Designing a minibinder against a DUF5611 domain-containing protein

The binder covers a largely helical surface of the target, a DUF5611 domain-containing protein, where nonpolar side chains lie among acidic and basic ones, with strand and loop residues alongside.

Target sequence: MREYKMRRGEHLEDRVPDMEAFVEEYFGEVTDTEDYEGNDLLVVDDPDNPVFDRVVAGRVEYGSKKDKIALHIDERPAEDVIAEGNVDAAEDAVAIKNDFLEEATDRDAKARRDSLKRSVEDDADAPDNV

The starting minibinder has 72 residues: QSFFSEAVLALLSPETREQIEKAYEALQKKNGLKISLDAFYERAAIRAEENDESFKNSNILIVAKEFIDELQ

The two are predicted to dock like this:
């Protein structure tokens, strides 16, 4: 599970007022929830893209700072995707993750990557990159 | 030439190496492409290093697609 911080001046509740609808738009039908540090994250057990096996995503609440968006993607083994003839879905899989995170946070993959390179482990939140 | 490839391969986890090799075998079985394991491995390892993230399988698949497209 990885958490992603908002761009300065942005708030997750403003950008994503309906988390379930947002997660479903990118990954597919939400069918379950999973506890993560006291937050009920949304589970997509059968994602629309054949590269994805399972997606867990949602809001992580903080008392003293802005909420973050959490995302974890279990990918199917590459050999299985190839054997099924679904290699063409791979570019979309990368784009879906990047678009989901950019829309939620107002930070693109480059900004997330650049922020990670500048920060030490005790500086602000540590964003992921792509 | 191959020196860059050795340095990159030395940094990959055993799990990542295995995933790349299994993908290559599946690609050869499914598509029958005339590519070397070394060529596939090098491009997959470079792409994985540039992205530095949990999308290892997606990056391997993009490389597989690139070889399919280049050889058609």
């Amino acid at each position: 599970m990885r958490e992603y911080k908002m761009r300065r001046g942005e708030h997750l509740e403003d950008r994503v007022p309906d988390m379930e609808a947002f997660v479903e738009e990118y990954f597919g039908e939400v069918t379950d929830t999973e506890d993560y540090e006291g937050n009920d994250l949304l589970v997509v057990d059968d994602p629309d893209n054949p590269v994805f096996d399972r997606v867990v995503a949602g809001r992580v609440e903080y008392g003293s700072k802005k909420d973050k968006i959490a995302l974890h993607i279990d990918e199917r083994p590459a050999e299985d995707v190839i054997a099924e003839g679904n290699v063409d879905a791979a570019e979309d899989a990368v784009a879906i993750k990047n678009d989901f995170l950019e829309e939620a946070t107002d930070r693109d993959a480059k900004a997330r990557r650049d922020s990670l390179k500048r920060s030490v482990e005790d500086d602000a939140d540590a964003p992921d990159n792509v | 030439q191959s020196f860059f490839s050795e340095a990159v391969l030395a940094l990959l986890s055993p799990e990542t190496r295995e995933q790349i090799e299994k993908a290559y075998e599946a690609l050869q079985k499914k598509n029958g492409l005339k590519i070397s394991l070394d060529a596939f491995y090098e491009r997959a390892a470079i792409r994985a290093e540039e992205n530095d993230e949990s999308f290892k399988n997606s990056n391997i698949l993009i490389v597989a697609k690139e070889f399919i497209d280049e050889l058609q």

All structures and binding outcomes here are computational estimates, and none has been measured. Each candidate mutates the working design, the best binder so far. Residues belong to the binder unless marked as the target's.

1. What does A23D/A26K do in helix 2? Predicted affinity decreases sharply. A23 originally grazes target A78, E79 and I82, while A26 rests against target E79 and I82. The candidate cannot be placed reliably, so its contacts are unknown, but larger, charged side chains may not fit here.

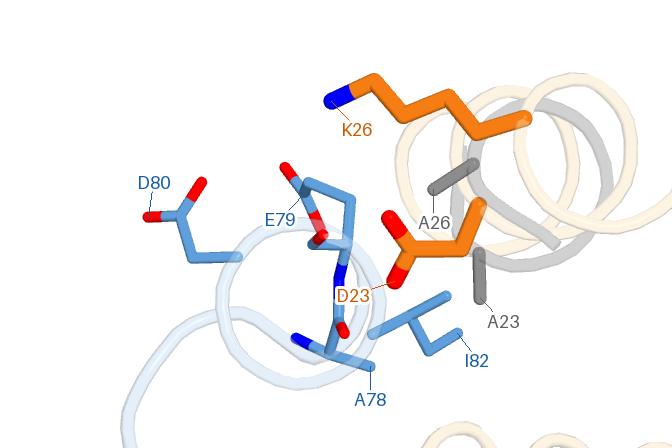
A23D/A26K overlaid on the earlier pose, with old side chains gray, new ones orange, and target A78, E79, D80 and I82 blue. Throughout, dashed lines are the polar contacts of just the one model drawn; the text goes by what most predictions agree on, which may be fewer bonds.

2. How does A23F/K30R fare? It is predicted to be very damaging, leaving no dependable binding arrangement. K30 normally lies against target I82 and A83 and hydrogen-bonds to the latter's backbone. Arginine might disturb that bond, or phenylalanine might crowd the space around position 23.

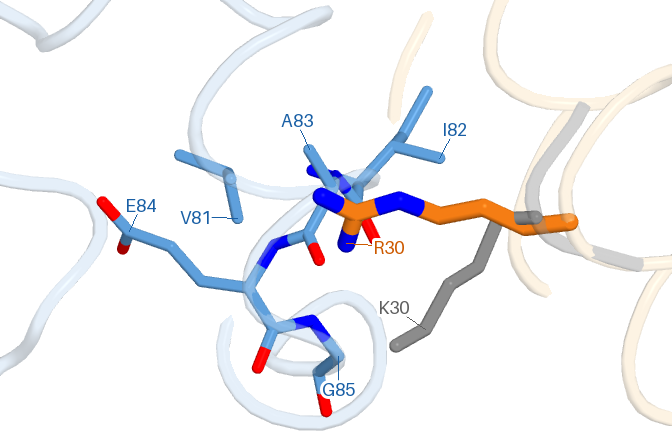
K30R overlaid on the earlier pose, beside target I82, A83 and E84.

3. What follows from L61V/K65Y in helix 4? Predicted affinity is far lower. L61 sits in a nonpolar patch of target V51, A78, V81, I82 and A90, and K65 lies along target V87, D88 and E91. The candidate's position is uncertain. Valine changes the shape facing the patch and tyrosine removes a positive charge near acids, so either could contribute.

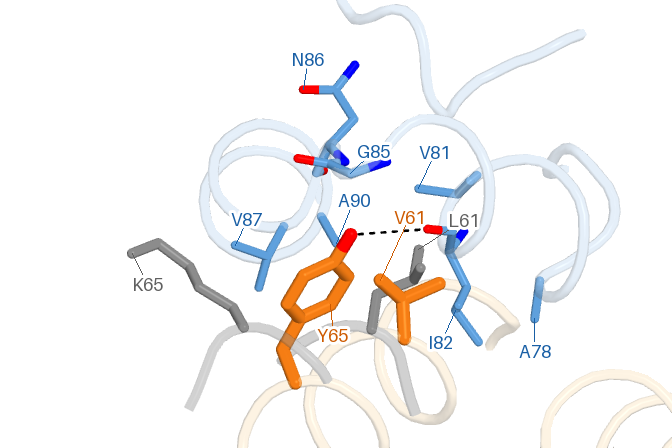
L61V/K65Y with target A78, V81, I82, V87 and A90.

4. Does K22R/S54D change anything? The pair is predicted to be tolerated, with affinity about the same. R22 keeps lysine's contact with target E79 and adds a salt bridge, while position 54 makes no lasting contact before or after. Elsewhere, K30 loses its packing against target A83. The new bridge brings no evident net benefit, and the working design stays unchanged.

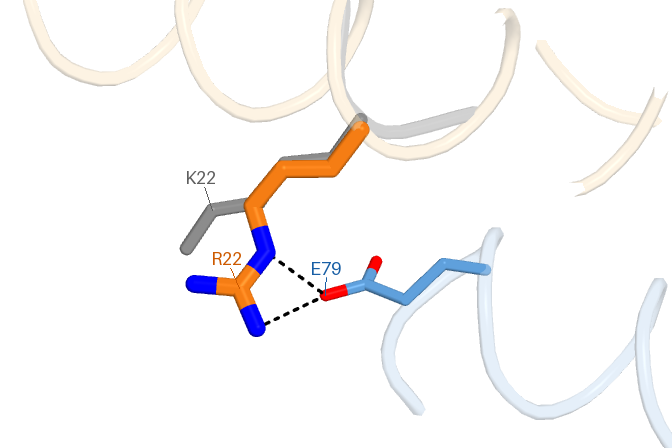
K22R beside target E79.

5. What is the effect of L27Y/N57E? The predicted effect is strongly negative, with no trustworthy placement. L27 touches target I82, and N57 hydrogen-bonds with target E75 and the backbone of target R76. Glutamate could be repelled by the nearby acid, and tyrosine may be too bulky for leucine's place.

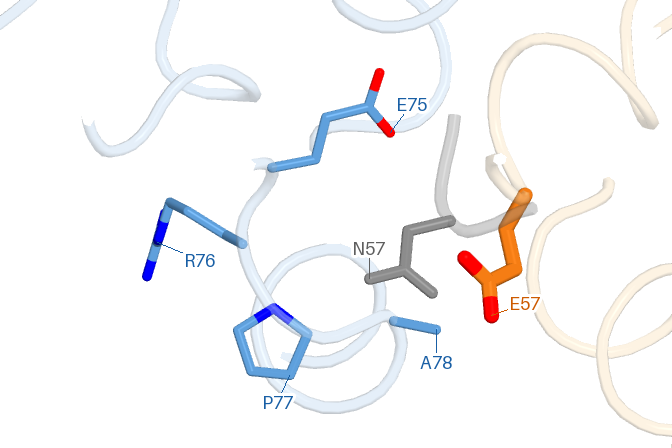
N57E with target E75, R76, P77 and A78.

6. Where does E53T/I62D lead? It is expected to reduce affinity greatly. E53, in a loop, forms a salt bridge with target K97 and touches target V130, while I62 meets target A90 and E91. No reliable complex emerges, plausibly because threonine cannot keep the bridge and aspartate brings a negative charge near target E91.

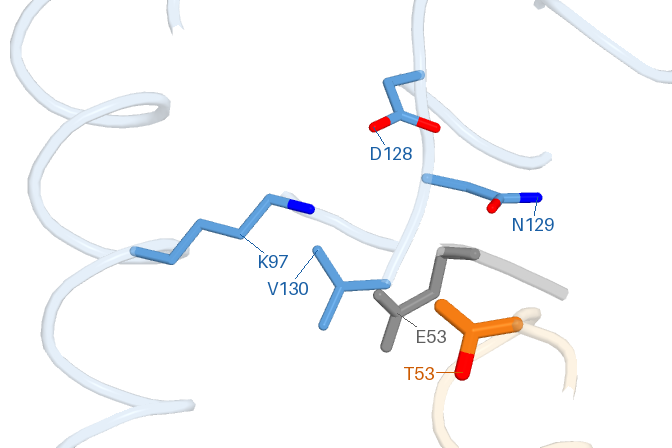
E53T overlaid on the earlier pose, near target K97 and V130.

7. What happens with two arginines, A26R/S54R? Predicted affinity decreases steeply, and the binding geometry is unresolved. S54 has no stable target partner, whereas A26 sits directly against target E79 and I82. Together with candidate 1, this suggests little room at position 26, though neither candidate isolates it.

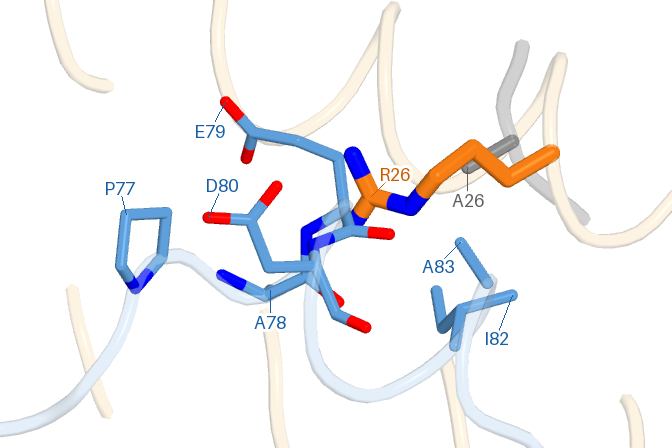
A26R overlaid on the earlier pose, near target E79, I82 and A83.

8. How does the binder respond to F55L/A64Q? Predicted affinity is lower. F55 has no persistent target contact, but L55 reaches target F52, I73, E75, V94 and K97. Q64 loses alanine's light touch on target I82 and V87. The binder shifts, so E49 and E50 engage target R113, while K22 and A26 leave target E79 and A26 also leaves target I82. The new contacts apparently fail to repay the loosening of helix 2.

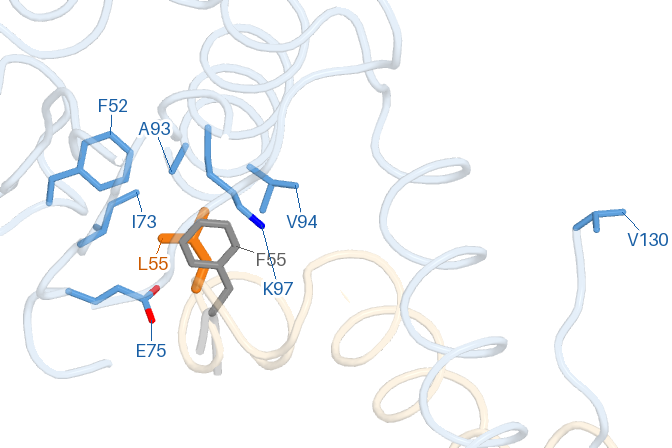
F55L among target F52, I73, E75, V94 and K97.

9. What about F55S/A64P at the same positions? This pair is predicted to be severely damaging and yields no credible placement. Neither original residue contributes much contact, so the interface explains little. Proline may distort helix 4, or the fold may depend on phenylalanine.

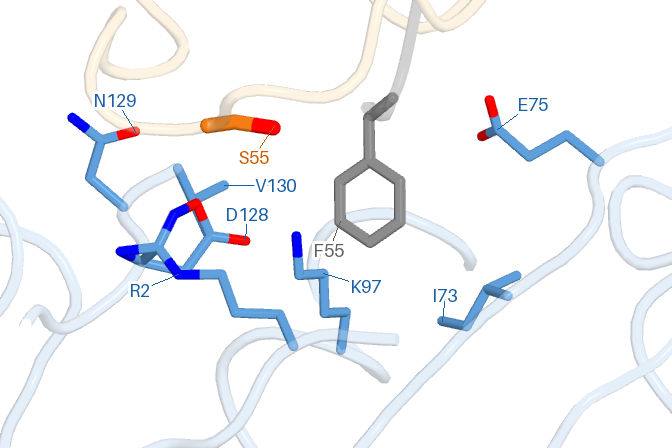
F55S overlaid on the earlier pose, near target R2, I73, E75 and K97.

10. What does N31Y/N57P do? Predicted affinity increases. N31 has no regular target partner, while Y31 brushes target I82, G85 and V87. P57 trades asparagine's hydrogen bonds for packing against target E75, R76 and A78. Proline often suits the beginning of a helix and may steady helix 4, though either mutation could supply the gain. Both enter the working design.

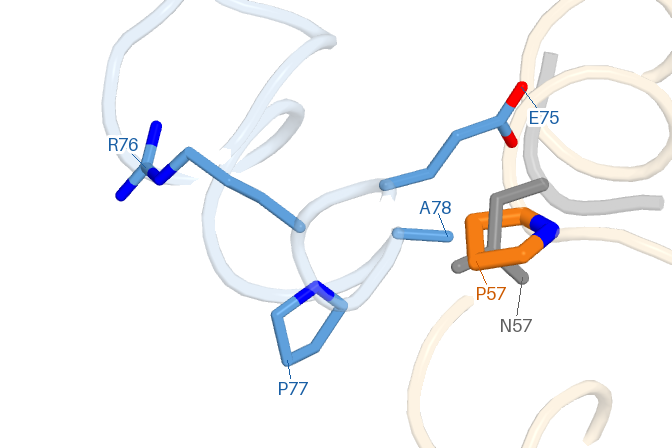
N57P with target E75, R76, P77 and A78.

11. How does A23I/P57V compare with this working design? Predicted affinity is much lower, and the candidate has no well-defined position. Valine removes the rigid ring resting on target E75, R76 and A78. Isoleucine, like aspartate and phenylalanine before it, enlarges position 23 beside target I82, again suggesting crowding.

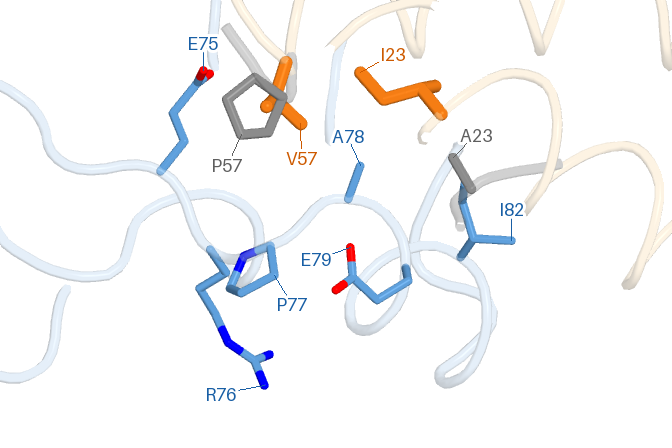
A23I/P57V with target E75, R76, A78, E79 and I82.

12. What comes of Q19F/I68D? The predicted effect is strongly negative. Q19 only skims target E79, whereas I68 leans on target V87. Without a dependable model of the new complex the cause is uncertain, but aspartate would be a poor partner for that nonpolar valine.

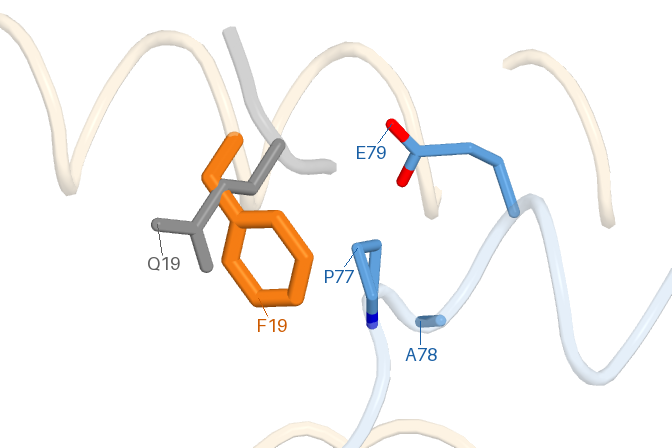
Q19F near target P77, A78 and E79.

13. How does L61Q/A64G turn out? It is expected to reduce affinity substantially. Q61 keeps most of leucine's neighbors but loses target V51. G64 still grazes target V87 but no longer target I82, and Y31 settles against target V87. Burying a polar amide in the nonpolar patch is probably costly, and glycine may loosen the helix.

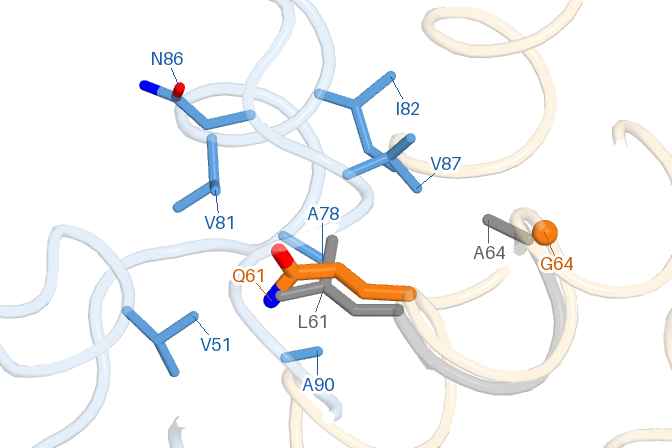
L61Q/A64G with target V51, A78, V81, I82, V87 and A90.

14. What results from A26S/K65E? Predicted affinity decreases. S26 preserves alanine's packing and adds a hydrogen bond to the backbone of target E79. E65 still touches target V87, but loses lysine's salt bridge to target D88 and sits near the like-charged target E91. The charge reversal seems the likelier cause.

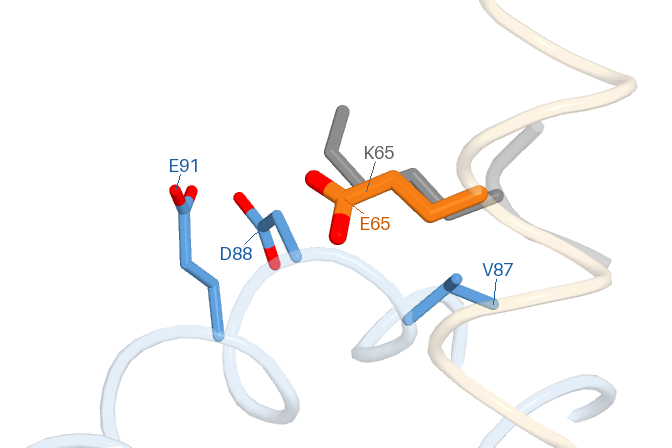
K65E with target V87, D88 and E91.

15. What happens with the smaller side chains of L61A/I62V? The pair is predicted to be advantageous. Of leucine's broad patch, A61 retains only target V81, while V62 keeps target A90 and adds target E91. P57 stops packing against target R76, but E50's backbone hydrogen-bonds to target R113 and D52 forms a salt bridge with target R112. Smaller nonpolar residues may let the binder settle toward these arginines. Given candidate 3, shrinking position 61 is no guarantee. Both mutations carry forward.

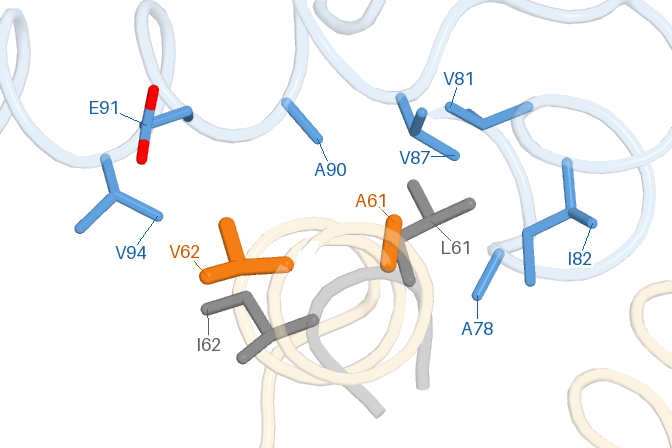
L61A/I62V with target A78, V81, I82, A90 and E91.

16. What does N51D/S54H do in the loop? It is expected to enhance affinity. N51 lightly touches target R113, whereas D51 forms a salt bridge with target K97. H54, like serine, has no consistent target contact. Nearby, D52 also bridges to target K97, and K56 meets target E75. Added negative charge plausibly suits this basic region, although histidine could help indirectly. Both mutations join the working design.

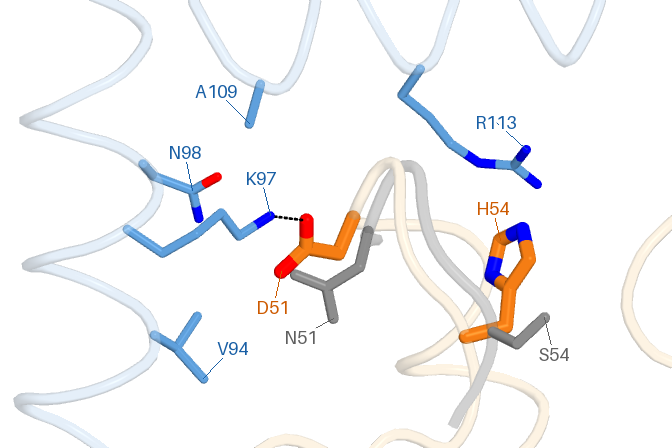
N51D/S54H with target V94, K97, N98, A109 and R113.

The best design overall is candidate 16, carrying N31Y/N51D/S54H/N57P/L61A/I62V, with predicted affinity far higher than at the start.

Final sequence: QSFFSEAVLALLSPETREQIEKAYEALQKKYGLKISLDAFYERAAIRAEEDDEHFKPSNIAVVAKEFIDELQ

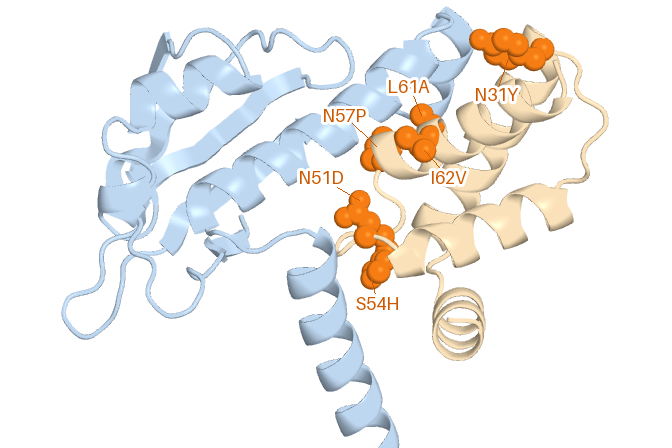
The final complex, with the target pale blue, the binder pale orange, and side chains that differ from the start as orange spheres.

The predictions favor compact, nonpolar side chains at the center of this interface: P57 against target E75, P77 and A78, A61 against target V81, V62 against target A90 and E91, and A26 and A64 against target I82. I60 and I68 extend the packing to target A78 and V87, respectively.

Around this center, they favor complementary charges and hydrogen bonds. The acidic D51, D52 and E53 pair with target K97, and D52 also reaches target R2 and R112. The basic K65 pairs with target D88 and E91, while S58 hydrogen-bonds to target E75 and K30 to the backbone of target A83.

They disfavor bulk at positions 23 and 26, glutamine at 61, acids at 57, 62, 65 and 68, and glutamine, proline or glycine at 64. Because every candidate changes two residues, each of these single-position preferences remains an inference.